Scientist: Here is the pair we are discussing. The target is the ribonuclease P protein component from Pseudomonadota (this may be one domain of it), which helps the enzyme's RNA subunit mature transfer RNA.

Target sequence: MPDVTPEHRPPAAGAPEGIPSPARLERLRRRRDFLRVAAARNKFVTPGMVVQAAPRPSGDDAIGVGFTVTRKVGSAVVRNRARRRLREIARQHLPLCGQPGTDYVLIGRGATVSRPFARLASDLARALSALHRRRRQGGTSA

The binder is a nanobody, and both chains are numbered sequentially from their first residue.

Starting binder sequence: QVQLQESGGGLVQAGGSLRLSCAASGSISRDDPMGWYRQAPGKQREFVAISFGDYTRYAGSVKGRFTISRDNAKNTVYLQMNSLEPEDTAVYYCNVRYNLRQYWGQGTQVTVSA

Computed backbone of the complex, before any changes:
């Protein structure tokens, strides 16, 4: 029997339970990585976020994710809230829904702080679908 | 709340094919990820395939042999499994991520005999 028969509160952080995926989620921290991903010019705009994507230079099968929120979004408190919301959405969706070997940058917008989480999740899913179509068309010789 | 009902499992000889179905209740949209996982005896549950929007992804061990598809009007996801091998023997679970929560089916047994 699967241990998830009654869906209930997930266990503490760090558990791989419930998201068994080979793709590791790694944080992008260096300015050079953010600049590299932006330079790929592969982005998709949604009401709740902008998502950029680029192949990972290492060639491994991990998924990288970075978060930015411009000063136009609001105060430091508002920007930190937006970043936390984007991080939670990414943690829930990218290990399963992201393309292995890809770095993403999620960019907060004005609506990021107040948009319902279900809508933010849909925004990310739509962006990933669109960006992965472009990568396949541009990067595949077959 | 979302309820998931898998069907289509069974016993098949190596090299054969099966098609799994998973119907979801509720207001699932095409952008809500639905997918398949499997758990063989004595092993951890592992990812098989996922679908959302126009995107699909497969575990390396099944790529080229398995195809996930989706009928969004029926809130149903399918897994076409071809060229089955004994190593594919497992309980197959449907999963949907809806409203930041995961929902799982009860599983359907797939057994591939040599």
């Amino acid at each position: 029997m699967p241990d998830v028969t009654p869906e209930h509160r997930p266990p503490a952080a760090g558990a791989p339970e419930g998201i068994p995926s080979p793709a590791r989620l790694e944080r992008l921290r260096r300015r050079r990585d953010f600049l590299r991903v932006a330079a790929a010019r592969n982005k998709f705009v949604t009401p709740g976020m902008v998502v950029q994507a680029a192949p990972r230079p290492s060639g491994d099968d991990a998924i990288g994710v970075g978060f930015t929120v411009t000063r136009k979004v609001g105060s430091a408190v508002v920007r930190n809230r937006a970043r936390r919301r984007l991080r939670e959405i990414a943690r829930q969706h990218l290990p399963l829904c992201g393309q292995p070997g890809t770095d993403y940058v999620l960019i907060g917008r004005g609506a990021t702080v107040s948009r319902p989480f279900a809508r933010l999740a849909s925004d990310l899913a739509r962006a990933l679908s669109a960006l992965h179509r472009r990568r396949r068309q541009g990067g595949t010789s077959a | 709340q979302v309820q998931l009902q898998e069907s289509g499992g069974g016993l098949v000889q190596a090299g054969g094919s099966l098609r799994l179905s998973c119907a979801a209740s509720g207001s699932i949209s095409r952008d809500d990820p639905m997918g398949w996982y499997r758990q063989a005896p004595g092993k951890q549950r592992e990812f098989v395939a996922i679908s959302f929007g126009d995107y699909t992804r497969y575990a390396g061990s099944v790529k080229g042999r398995f195809t996930i598809s989706r009928d969004n009007a029926k809130n149903t996801v399918y897994l076409q499994m071809n060229s089955l091998e004994p190593e594919d023997t497992a309980v197959y679970y449907c999963n949907v991520r809806y409203n930041l929560r995961q929902y799982w089916g009860q599983g359907t047994q797939v057994t591939v005999s040599a």

How does the starting design sit?

Colleague: It covers a surface made of target helices and nearby loops. From CDR1, the binder's Pro33 rests on the target's His93 and Cys97. From CDR2, Ile50 meets Leu96, Phe52 lies against Cys97, Ala125 and Leu128, and Tyr55 touches Cys97, Ser129 and His132 while its side chain hydrogen-bonds to the backbone of Gly98. Asp54 forms a salt bridge with Arg133. In CDR3, Arg97 hydrogen-bonds to the backbone of Gln92, and Leu100 lies against Ile89 and Phe117. All of this, including every verdict on binding below, comes from predicted structures; nothing has been measured.

Scientist: The first trial puts leucine in place of Arg57, in CDR2. What happens?

Colleague: The swap is predicted to impair binding, so the starting design remains the template. Arg57 hydrogen-bonds to the backbone of Gly98 and lies against Pro100. The model can't place the variant reliably, so its new contacts can't be read. A likely reason is that leucine's side chain cannot hydrogen-bond.

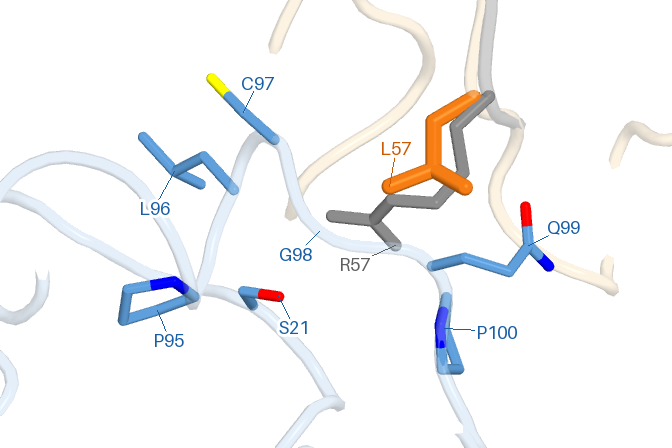
Leucine in place of Arg57, laid onto the earlier design's pose, with the old side chain gray, the new one orange and target residues including Gly98 and Pro100 blue. These views use one predicted model apiece and draw its polar contacts as dashes; the text follows the consensus of the predictions, so the two can differ.

Scientist: Next is tyrosine in place of Gln102, in CDR3.

Colleague: This one is predicted to bind better, and it becomes the template. Gln102 only grazes the target's Gly18 and Ile19, whereas Tyr102 lies against Leu96. The binder shifts, and Leu100 loses Ile89. The gain probably reflects a large aromatic ring meeting a greasy leucine.

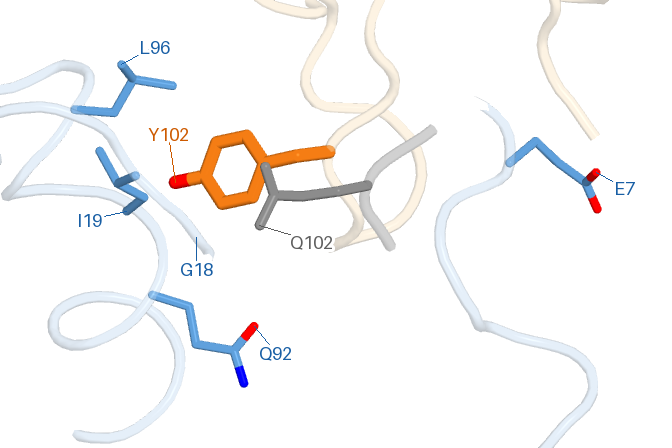
Tyrosine in place of Gln102, with target residues including Gly18, Ile19 and Leu96.

Scientist: Now tyrosine in place of Arg97, also in CDR3.

Colleague: Predicted affinity is lower, and the template stays. Arg97 hydrogen-bonds to Gln92 and rests against it. Tyr97 has no dependable placement, so what replaces those contacts is unknown. Losing arginine's positive charge may be part of the cost.

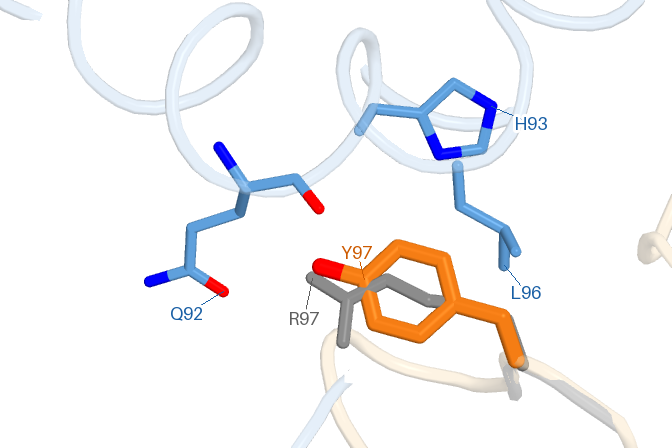
Tyrosine in place of Arg97, laid onto the earlier design's pose, with target residues Gln92, His93 and Leu96.

Scientist: And histidine in place of Tyr55, in CDR2?

Colleague: It is much less likely to bind, by the model, so the template is unchanged. Tyr55 lies across the target's Ser129 and His132. The prediction for His55 is too uncertain to read contacts from, but a smaller side chain plausibly covers less of this patch.

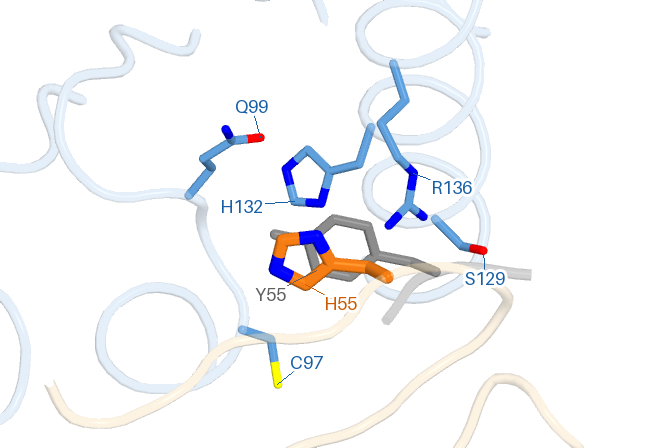
Histidine in place of Tyr55, with target residues including Ser129 and His132.

Scientist: The next trial puts phenylalanine in place of Asn95, at the start of CDR3.

Colleague: The variant is predicted to bind more tightly and is the new template. Asn95 has no lasting contact with the target; Phe95 lies against Leu96. The pose moves too: Tyr37 and Arg45 now reach Ile19, and Phe47 reaches Leu96. Adding a nonpolar side chain beside a nonpolar residue is the likely benefit.

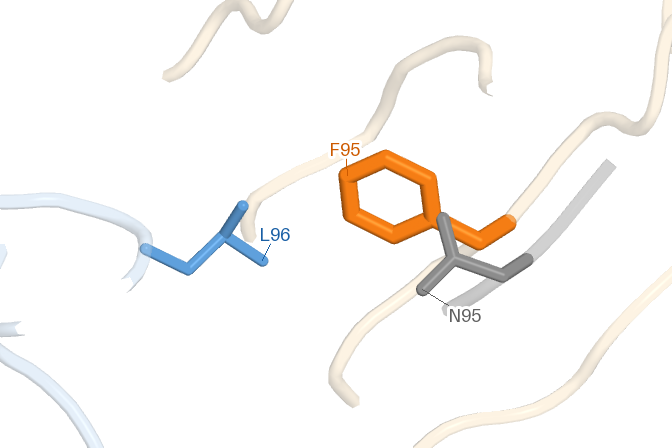
Phenylalanine in place of Asn95, with the target's Leu96.

Scientist: Then leucine in place of Arg101, in CDR3.

Colleague: It is predicted to bind worse, and the template stays. Arg101 only skims Ala13 and Gly14, and Leu101 has no lasting contact. Elsewhere, Tyr55 loses a hydrogen bond to Gln99. These are small changes, and they don't fully explain the result.

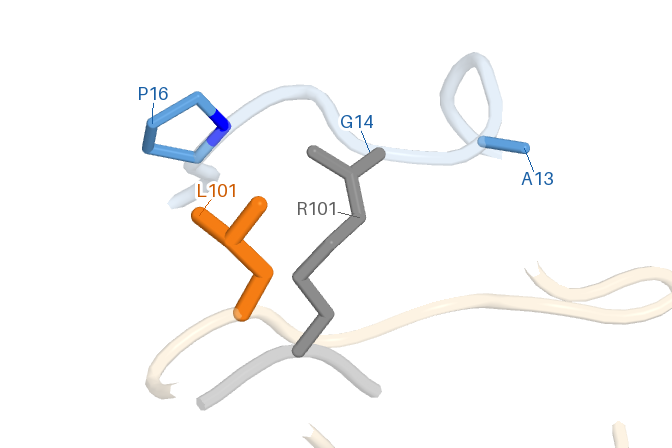
Leucine in place of Arg101, with target residues Ala13, Gly14 and Pro16.

Scientist: Back to position 97, with threonine in place of Arg97.

Colleague: Binding is predicted to be weaker, so the template holds. In this template, Arg97 hydrogen-bonds to Gln92, to its backbone as well as its side chain, and also to His93. Thr97 merely brushes Gln92, His93 and Leu96. Tyr102 gains a hydrogen bond to the backbone of Gln92 but loses Ala15, and Leu100 loses Ala118. Threonine is probably too short to replace arginine here.

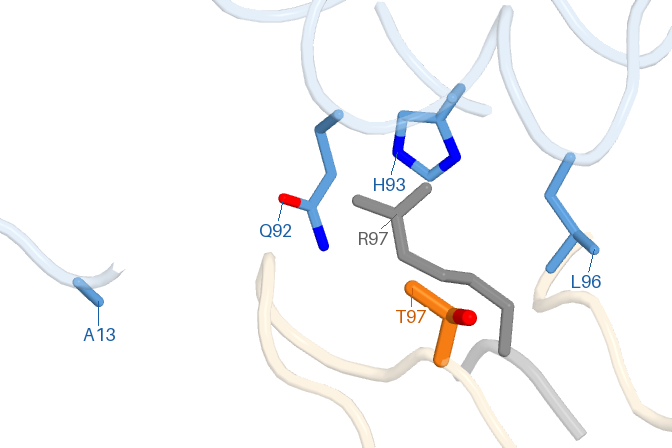
Threonine in place of Arg97, with target residues including Gln92, His93 and Leu96.

Scientist: What about tyrosine in place of Phe52, in CDR2? It adds only a hydroxyl.

Colleague: The swap is predicted to impair binding badly, and the template is kept. Phe52 lies against Cys97, Ala125, Leu128 and Ser129. Tyr52 gains a hydrogen bond to the backbone of Cys97 but keeps only Cys97 and Leu128 as packing partners. The pose shifts, and Tyr55 loses Gln99 and Ser129. A polar hydroxyl probably fits poorly in this mostly nonpolar spot.

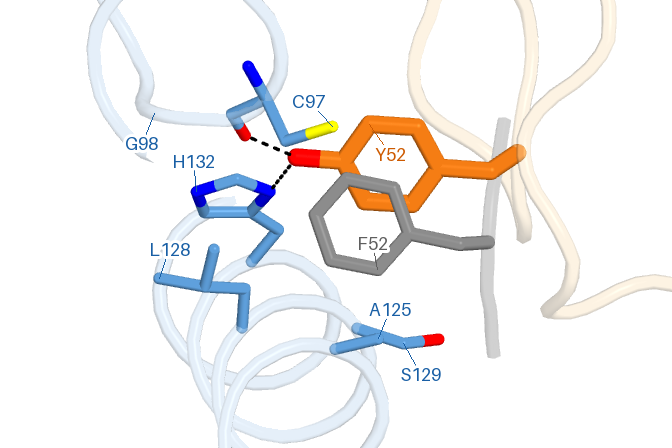
Tyrosine in place of Phe52, with target residues including Cys97, Ala125, Leu128 and Ser129.

Scientist: The next swap is glutamine in place of Leu100, in CDR3.

Colleague: Predicted affinity is higher, and this becomes the template. Leu100 rests on Phe117 and Ala118; Gln100 gives those up and just grazes Glu88, Arg91 and Gln92. As the binder shifts, Asp31 meets Ser122, Pro33 meets Leu96 and Tyr37 meets Pro20, while Arg45 loses Ile19 and Phe47 loses Pro22 and Leu96. A polar side chain may suit those polar and charged neighbors, though the contacts alone don't settle it.

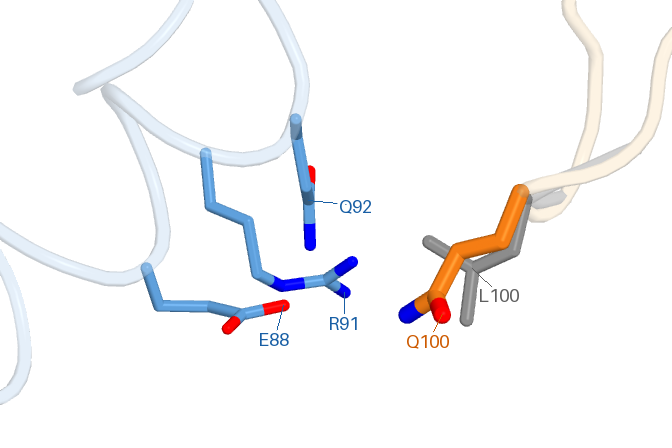
Glutamine in place of Leu100, with the old binder laid onto the new pose and target residues Glu88, Arg91 and Gln92.

Scientist: Position 97 again, now phenylalanine in place of Arg97.

Colleague: By the model, it is far less likely to bind. The template stays. Arg97 lies against Gln92, while Phe97 turns to His93. The pose shifts: Tyr37 gains Leu96, but Pro33 loses Leu96, Arg45 loses Pro20 and Tyr102 loses Glu17. Like the tyrosine and threonine before it, phenylalanine lacks arginine's charge.

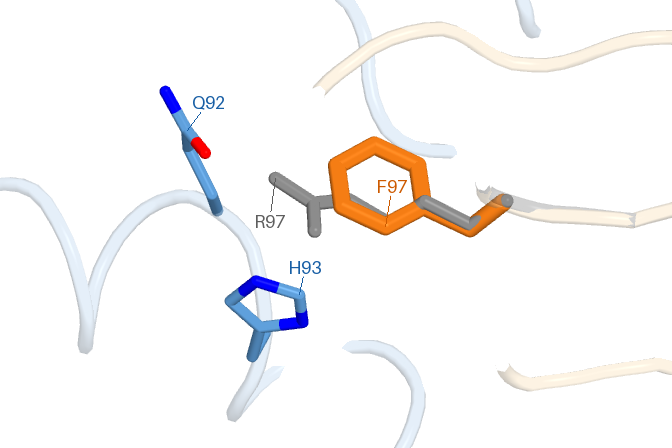
Phenylalanine in place of Arg97, with the old binder laid onto the new pose and target residues Gln92 and His93.

Scientist: Now a small one, alanine in place of Gly53, in CDR2.

Colleague: Small as it is, the variant is predicted to bind much more weakly, and the template doesn't change. Gly53 lightly touches Ala125; Ala53 lightly touches Ser129. The larger differences lie elsewhere: Pro33 loses Leu96, Arg57 loses Gln99 and Tyr102 loses Glu17, while Arg45 and Tyr93 pick up Pro16, and Tyr93 also Ala15. There may be little room for even a methyl group, but the local contacts don't prove it.

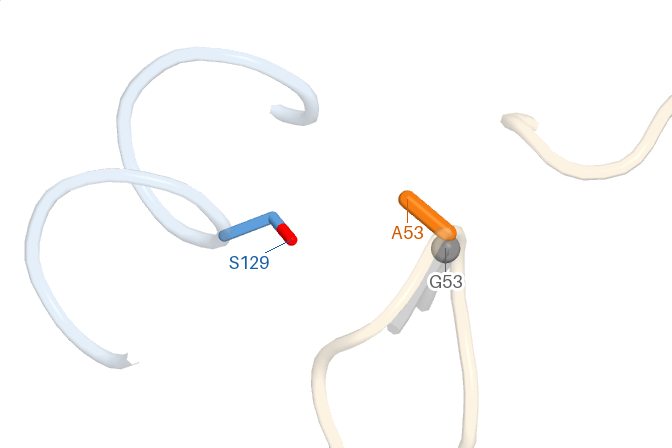
Alanine in place of Gly53, with the old binder laid onto the new pose and the target's Ser129.

Scientist: And arginine in place of Tyr103, near the end of CDR3?

Colleague: It is predicted to bind worse, leaving the template as it is. Tyr103 rests on Gly14, and Arg103 only skims it. The pose moves and Pro33 loses Leu96. Swapping an aromatic ring for a charged, flexible chain probably weakens the packing.

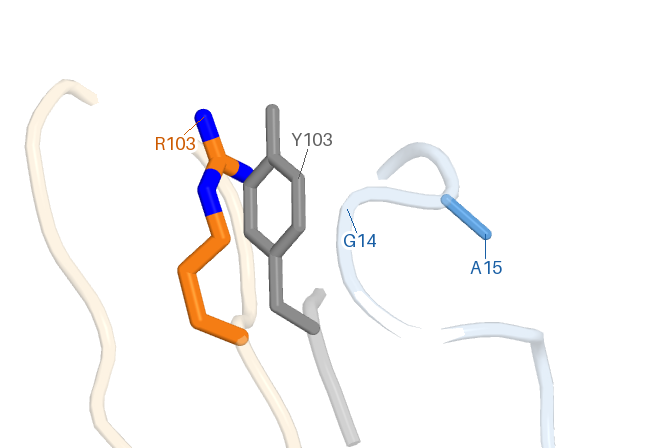
Arginine in place of Tyr103, with target residues Gly14 and Ala15.

Scientist: Next, leucine in place of Phe95, the residue brought in earlier.

Colleague: Predicted binding is about the same, so the template stays. Both side chains lie against Leu96. With leucine, Pro33 gains His93 and Tyr37 gains Leu96, but Tyr102 loses Leu96. Both residues are nonpolar, which may be what matters most here.

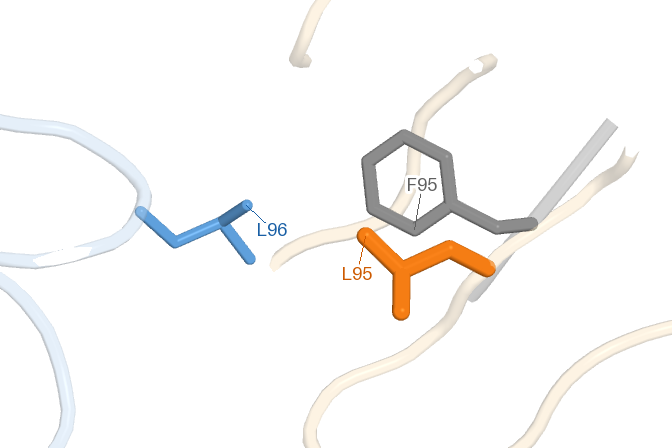
Leucine in place of Phe95, with the target's Leu96.

Scientist: Isoleucine in place of Arg97?

Colleague: The model expects much weaker binding, and the template is retained. Ile97 leaves Gln92 for His93, as phenylalanine does. Phe47 gains Pro22 and Leu96 and Asp31 gains Arg126, yet Pro33 loses Leu96, and Tyr37 and Arg45 both lose Pro20. Again, an uncharged residue does not make up for arginine.

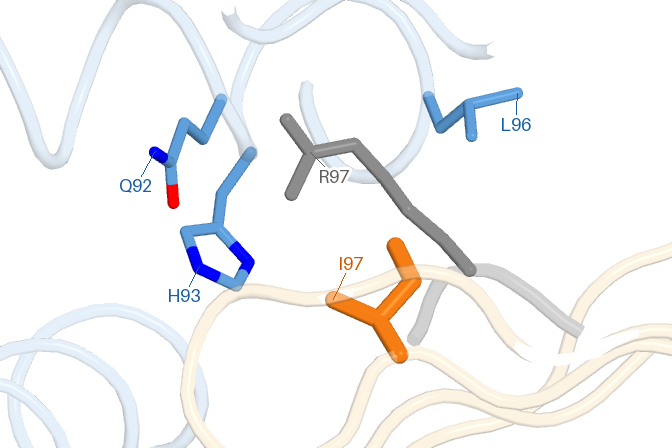
Isoleucine in place of Arg97, with target residues Gln92, His93 and Leu96.

Scientist: Then valine in place of Tyr55.

Colleague: Predicted affinity is much lower, so the template stands. Tyr55 hydrogen-bonds to the backbone of Cys97 and lies against Cys97, Ala125, Leu128, Ser129 and His132. Val55 keeps only Ser129 and His132. Asp54 regains its salt bridge with Arg133, but Asp31, Pro33 and Arg45 lose Ser122, Leu96 and Pro20. Valine is smaller and can't hydrogen-bond through its side chain.

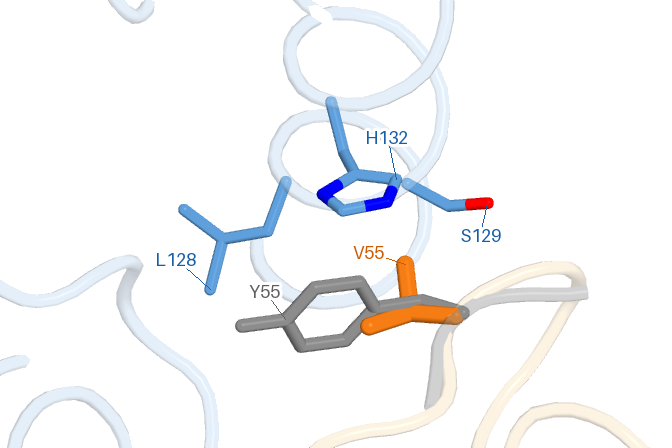
Valine in place of Tyr55, with the old binder laid onto the new pose and target residues Leu128, Ser129 and His132.

Scientist: And serine in place of Tyr55?

Colleague: This swap, too, is predicted to bind far worse, and the template is unchanged. Ser55 can hydrogen-bond, and does so to His132, but that is the only residue it still touches. The same three contacts of Asp31, Pro33 and Arg45 disappear, although the Asp54 salt bridge returns. Polarity without tyrosine's size appears not to be enough.

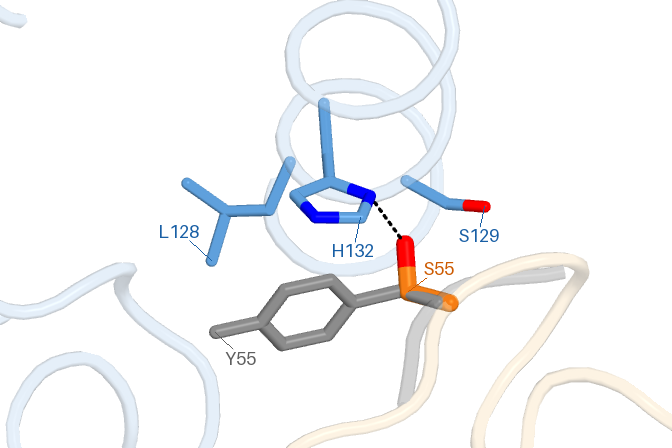
Serine in place of Tyr55, with the old binder laid onto the new pose and target residues Leu128, Ser129 and His132.

Scientist: So which design comes out on top?

Colleague: The one carrying tyrosine at 102, phenylalanine at 95 and glutamine at 100. It is predicted to bind much more tightly than the starting design.

Best design sequence: QVQLQESGGGLVQAGGSLRLSCAASGSISRDDPMGWYRQAPGKQREFVAISFGDYTRYAGSVKGRFTISRDNAKNTVYLQMNSLEPEDTAVYYCFVRYNQRYYWGQGTQVTVSA

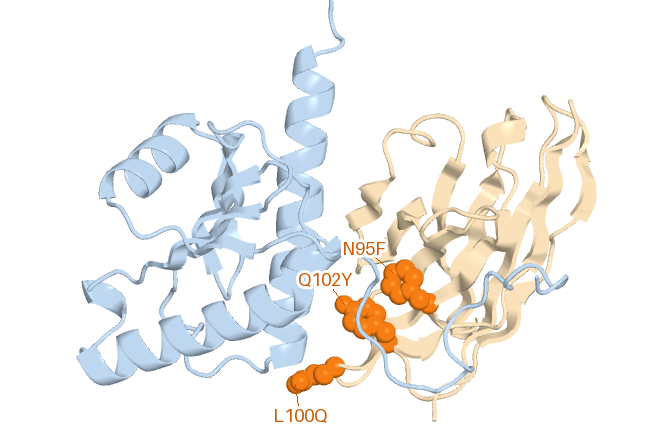
The whole final complex, with the target pale blue, the binder pale orange and the side chains that differ from the start shown as orange spheres.

Scientist: What does this target want from a binder?

Colleague: The predictions favor a nonpolar and aromatic core around the target's Leu96 and Cys97. Position 52 favors phenylalanine, without the extra hydroxyl. Position 55 favors tyrosine, whose broad contact histidine, valine and serine all fail to replace. Position 95 favors a nonpolar side chain, with phenylalanine and leucine about equal, and position 102 favors tyrosine over glutamine.

Around that core, arginine is preferred at 97, beside Gln92, over all four uncharged replacements tried. Arginine also beats leucine at 57, where it reaches the loop at Gly98 and Pro100, and at 101, though the reason there is less clear. Tyrosine is favored over arginine at 103, next to Gly14.

Two lessons carry more doubt. Glutamine beats leucine at 100, but the whole pose moves with it. Glycine beats alanine at 53, for reasons the contacts only hint at.

What to avoid, then, is shrinking Tyr55, removing the charge at 97, or adding bulk at 53 or polarity at 52. More contact is not always better, either: Gln100 touches the target more lightly than Leu100, yet is predicted to improve binding.